# Designing a minibinder against KaiB3

The target was the bacterial circadian clock protein KaiB3.

Target sequence: MDMNRIVLRLYITGNSVRSQQAIANIYRICQEDLGDQYNVEIIDVLEQPQRAEEEKIMVTPTLIKQLPPPLQRIIGDMSNTEKVLLGLDIVPEGLQVRLPED

Starting binder: SLDNLGEYDDVDTSPIDVDEERYDIVAPKYIEYLKRNGLDASPDEKFKIFIMVYYMVPDELNQ

All structures and effects on binding were computed, not measured, and may be mistaken.

1. D17R/Y23R was predicted to impair binding severely. In the starting binder, D17 lay against target G87, while Y23, in the first helix, hydrogen-bonded to the backbone of target K56 and M58 and touched target R73. The variant could not be placed reliably. Two new arginines may have been unwelcome near this basic surface, but neither was tested alone.

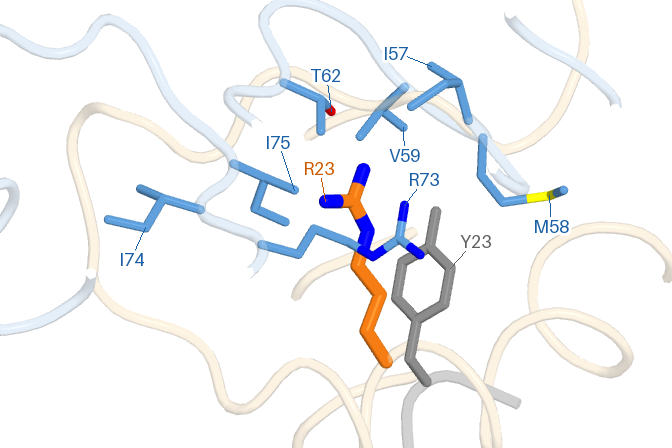
Y23R overlaid on the earlier pose near target M58 and R73, with the old side chain gray, the new one orange and target residues blue. Only one of the repeated predictions is pictured each time, with dashes for its possible hydrogen bonds; only those that persist from model to model count as bonds in the text.

2. F50L/I51V also greatly impaired predicted binding. From the binder's second helix, F50 had rested on target M58, V59 and I75, and I51 on that same I75. No dependable complex emerged. Both replacements were hydrophobic but smaller, which suggested that this patch needed enough bulk to cover it.

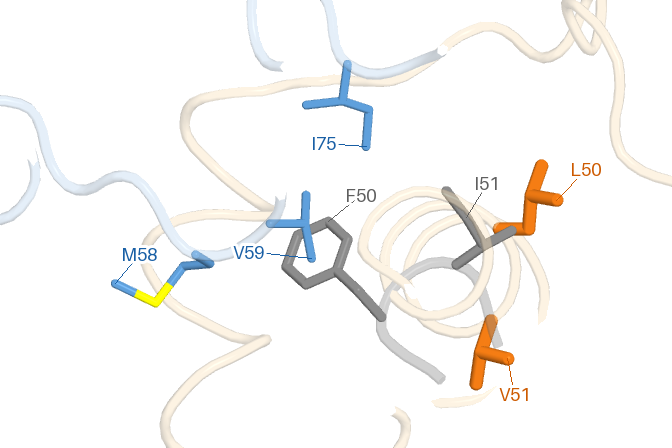
F50L/I51V overlaid on the earlier pose beside target M58, V59 and I75.

3. With V18R/E20K, binding was predicted to be strongly impaired. Binder V18 had paired its backbone with target R73 and leaned on target I75, while binder E20 formed a salt bridge to that arginine. The new arrangement was uncertain, though repulsion between R73 and the two added positive charges was a plausible cause.

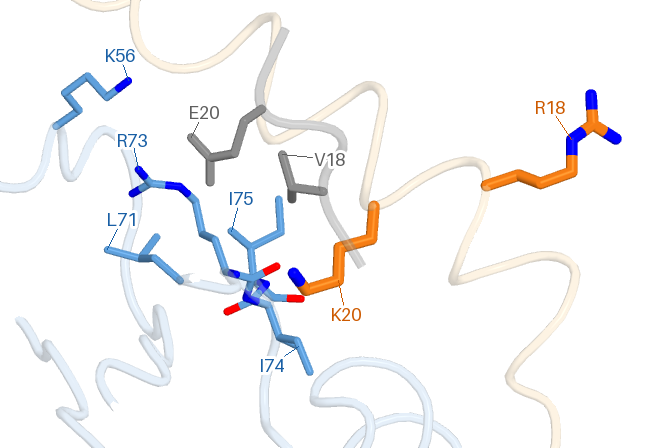
V18R/E20K overlaid on the earlier pose near target K56, R73 and I75.

4. P15A/D17I was predicted to improve binding and became the incumbent. In the binder's strand, P15 had touched target I74, M78, N80 and V84; A15 instead met target K83 and made a backbone hydrogen bond to it. Binder I17 reached target L86 as well as G87, and binder S14 gained backbone bonds to target M78 and S79. Removing proline may have let the backbone settle, and isoleucine probably suited a leucine neighbor better than aspartate did. The two contributions could not be separated.

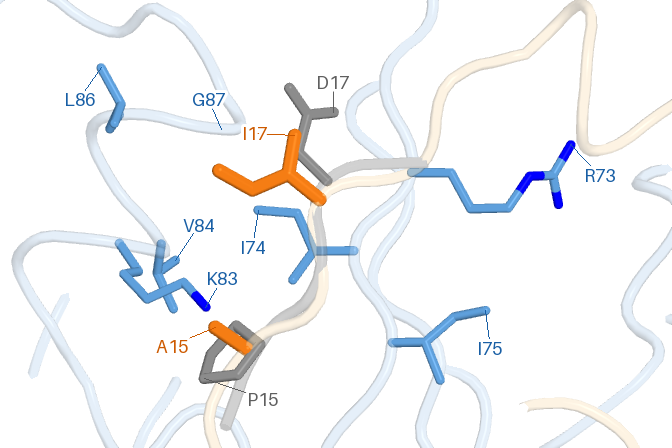
P15A/D17I beside target I74, K83, L86 and G87.

5. A15L/V18E impaired predicted binding relative to the new incumbent. Binder L15 left target K83 and bonded to the backbone of target I75, while binder S14 and I16 moved onto K83, as if the strand had slipped along its partner. Binder E18 kept no stable contact, forfeiting valine's hold on target R73 and I75.

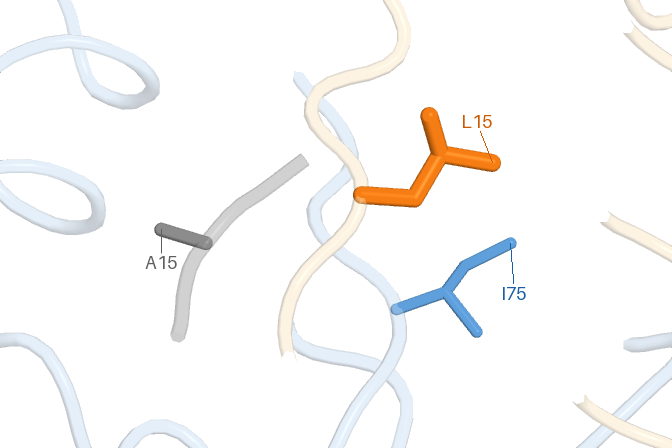
A15L near target I75, with the old binder overlaid on the new pose.

6. D19T/P58M was predicted to improve binding, and both changes were carried forward. Neither binder position contacted the target consistently, before or after. Elsewhere, binder S14 took over from T13 in pairing with the backbone of target D77, and binder E20 gained a salt bridge to target K56, while some strand packing was lost. These shifts did not clearly explain the gain.

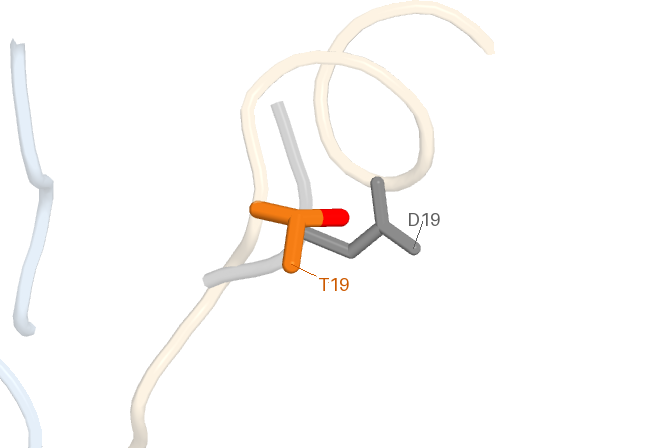
D19T, with no target residue near enough to be drawn.

7. For A15R/Y30Q, the prediction was sharply impaired binding. Binder A15 had sat against target K83, and binder Y30 had both touched target M58 and hydrogen-bonded to its backbone. The variant had no trustworthy placement. Arginine may have been crowded or repelled beside the lysine, and glutamine lacked a ring to lay against the methionine.

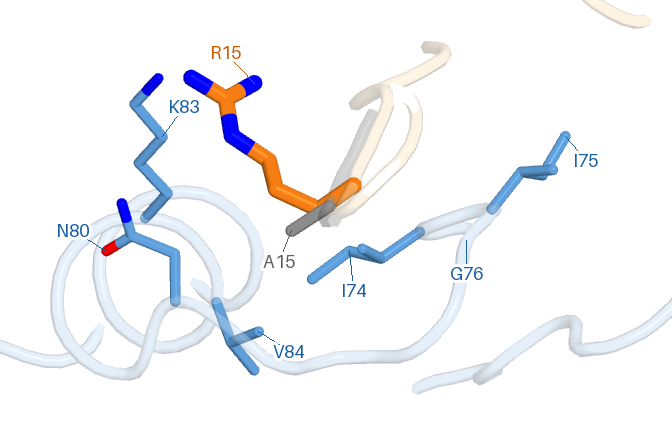
A15R among target I74, N80, K83 and V84.

8. V18L/F47Q improved predicted binding and replaced the incumbent. Binder L18 kept the backbone bond to target R73 and added contact with target I75. Binder Q47 lay against target V59, I75 and G76, as phenylalanine had, but also hydrogen-bonded to target R18 and the backbone of target T60, P61 and G76. An amide can both donate and accept hydrogen bonds, so it probably satisfied polar groups that the ring had only covered. Leucine may have shared the credit.

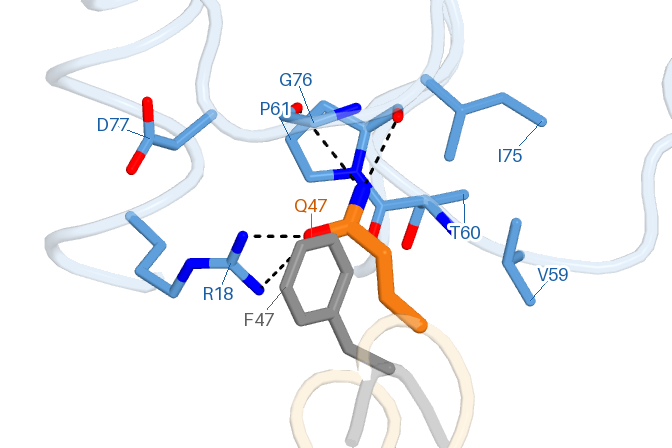
F47Q surrounded by target R18, V59, T60, P61 and G76.

9. I17Y/T19W was predicted to impair binding heavily. Binder I17 had fitted against target L86 and G87, whereas binder T19 only grazed target L71 and Q72. No convincing bound structure resulted. Two large aromatic side chains may have left too little room for the strands to pair.

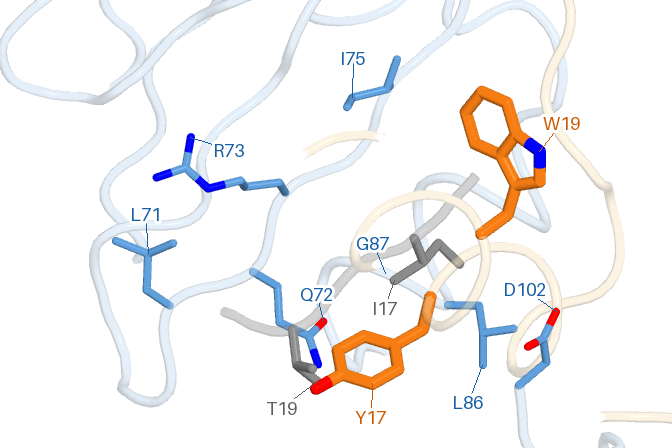
I17Y/T19W overlaid on the earlier pose near target L71, Q72, L86 and G87.

10. A15T/T19I likewise left predicted binding greatly impaired, with no reliable pose to inspect. Binder A15 had touched target K83, and binder T19 had only brushed the target. Threonine branches close to the backbone and may have fitted poorly where alanine sat, but such sparse contacts did not account for so large a loss.

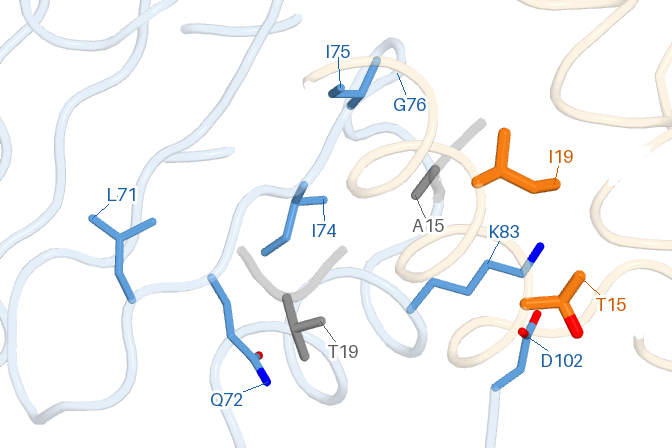
A15T/T19I overlaid on the earlier pose near target L71, Q72 and K83.

11. L18E/Q47L was predicted to impair binding by a wide margin. Binder E18 retained the backbone bond to target R73 but lost contact with target I75. Binder L47 touched target R18 and G76 without any of glutamine's hydrogen bonds. The pair put a charge at a hydrophobic site and a hydrocarbon at a polar one, so both changes could have hurt.

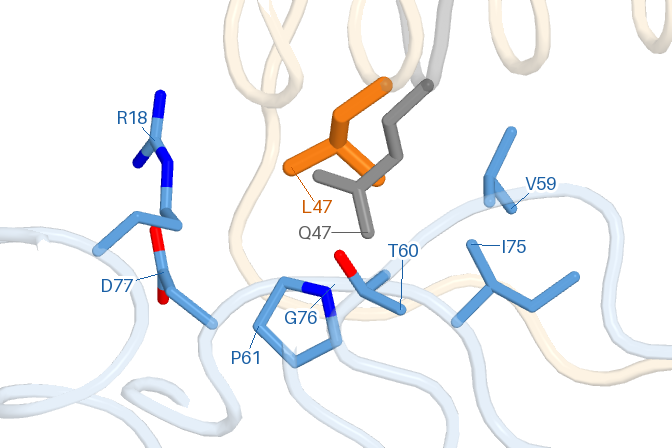
Q47L beside target R18, T60, P61 and G76.

12. K35R/Q47E left predicted binding about the same, and the incumbent stayed. Binder position 35 had no lasting target contact with either residue. Binder E47 lost glutamine's bonds to the target backbone but formed a salt bridge with target R18, while binder D44 lost its own bridge to that arginine. The gains and losses may have roughly cancelled.

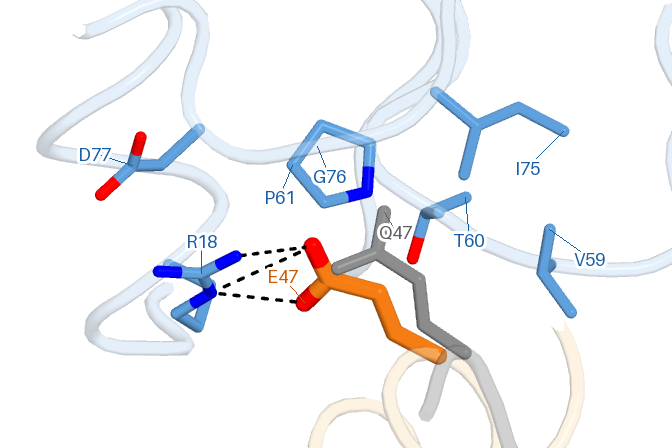
Q47E beside target R18, P61 and G76.

13. I16V/Q47Y severely impaired modelled binding. Binder V16 preserved both the backbone pairing and the packing with target I75. Binder Y47 still hydrogen-bonded to target R18, but gave up the bonds to the target backbone and the contacts with target V59 and I75. That made the rigid, bulky tyrosine the likelier cause, although it was not tested alone.

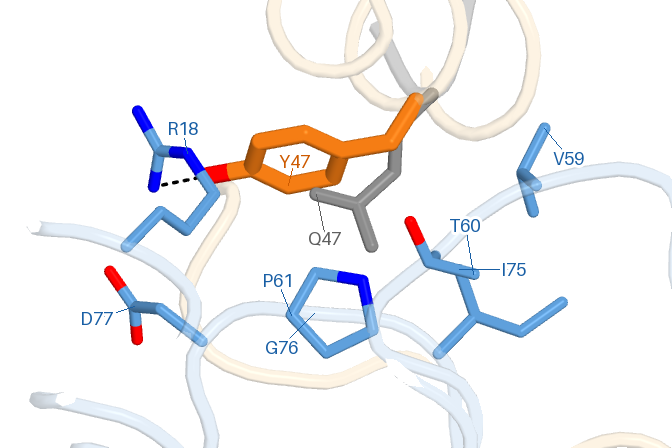
Q47Y near target R18, V59, I75 and G76.

14. I16L/Q47R was predicted to impair binding. Binder L16 held the backbone bond to target I75 but no longer nestled against it. Binder R47 made several contacts, including a bond to the backbone of target T60, yet brought its positive charge close to target R18. Repulsion and looser strand packing may both have contributed.

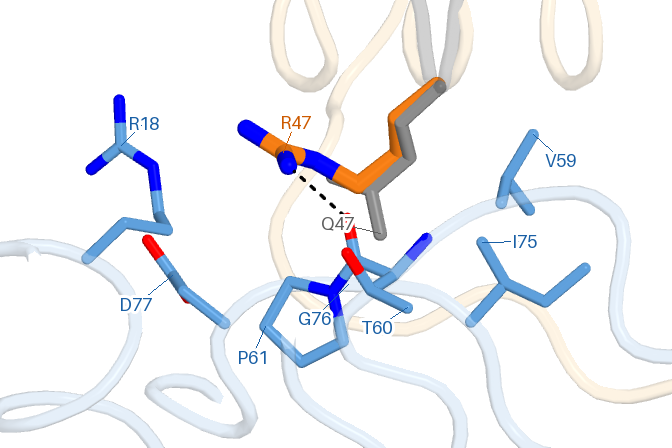
Q47R near target R18, T60, P61 and I75.

15. With A15Y/I16K, predicted binding was again impaired. Binder Y15 still touched target K83. Binder K16 kept its backbone bond to target I75, but its side chain met target D102 instead. The preceding binder loop lost the salt bridge from D12 to target K83 and the bonds from S14 to target D77 and M78, suggesting that the larger residues had displaced their neighbors.

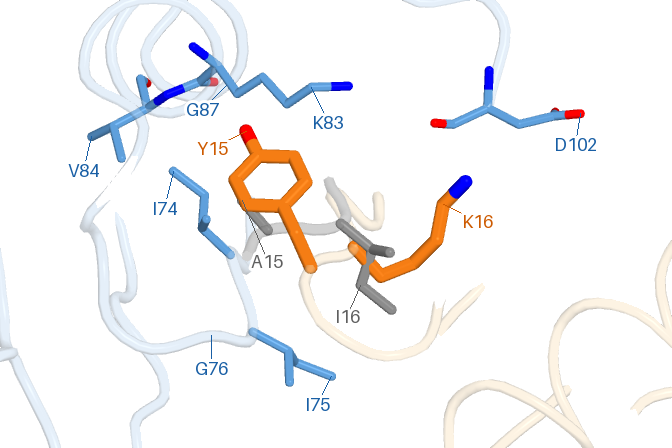
A15Y/I16K beside target I75, K83 and D102.

16. T13N/Y23W was predicted to impair binding too. Binder position 13 only skimmed the target in either form. Binder W23 touched target M58, R73 and I75 but lacked tyrosine's hydrogen bond to the backbone of target K56. Meanwhile, binder I16 and L18 lost their packing against target I75, and binder A27 left target M58. The larger ring seemed to gain contacts at its neighbors' expense.

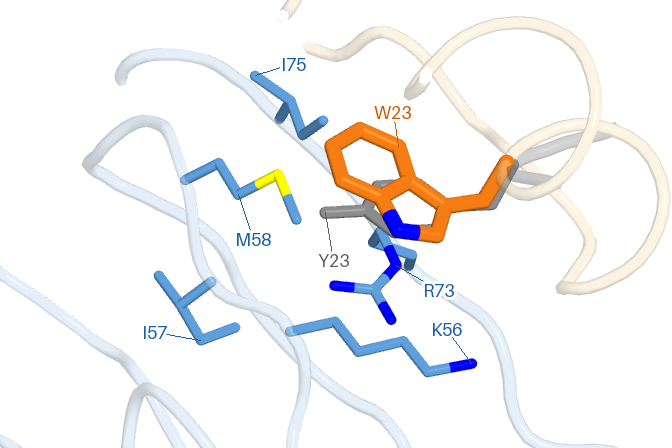
Y23W among target K56, M58, R73 and I75.

17. E20F/F50E drastically impaired predicted binding. Binder E20 had touched target L71 and formed a salt bridge with target R73, while binder F50 covered target V59 and I75. The variant's placement was unresolved. Removing a charge pair and setting a carboxylate against a hydrophobic patch were both likely to be costly.

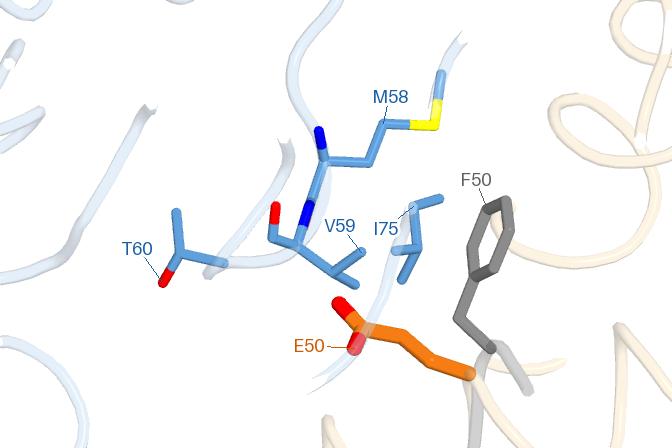
F50E overlaid on the earlier pose near target V59 and I75.

The best design was variant 8, which carried P15A/D17I/V18L/D19T/F47Q/P58M and was predicted to bind far better than the start.

Final sequence: SLDNLGEYDDVDTSAIILTEERYDIVAPKYIEYLKRNGLDASPDEKQKIFIMVYYMVMDELNQ

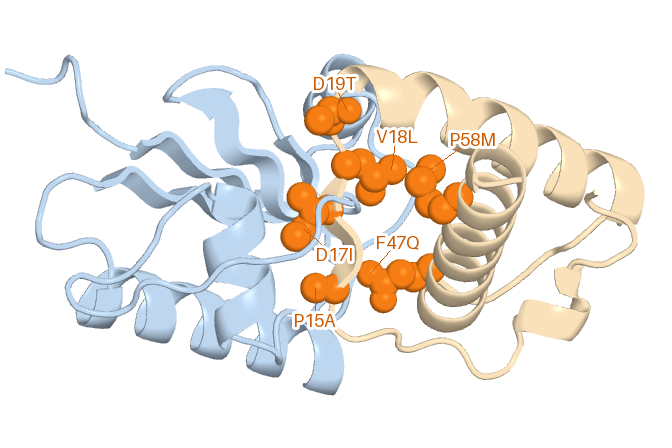
The final complex, with the target pale blue, the binder pale orange and side chains that differ from the start as orange spheres.

The predictions favored a binder strand paired with the target's own, through backbone bonds from binder I16 and L18 to target I75 and R73, extended by binder S14 to target D77 and M78. Along that strand they favored a small alanine at 15 and aliphatic side chains at 16 to 18. From the helices, binder A27, Y30, I31, F50 and I51 covered the hydrophobic patch of target M58, V59 and I75.

Around this core, the favored design matched binder D12, E20 and D44 with target K83, R73 and R18, respectively, and kept a hydrogen-bonding tyrosine at 23. Binder position 47 did best with a polar partner for target R18: glutamine, or about equally glutamate.

Because changes came in pairs, the cautions for individual binder positions remain inferences. The predictions disfavored larger residues at 15, charges at 16, 18 or 50, bulky aromatics at 17 and 19, and smaller side chains at 50 and 51. They also went against tryptophan at 23, leucine or tyrosine at 47, and positive charges facing the target's arginines and lysines.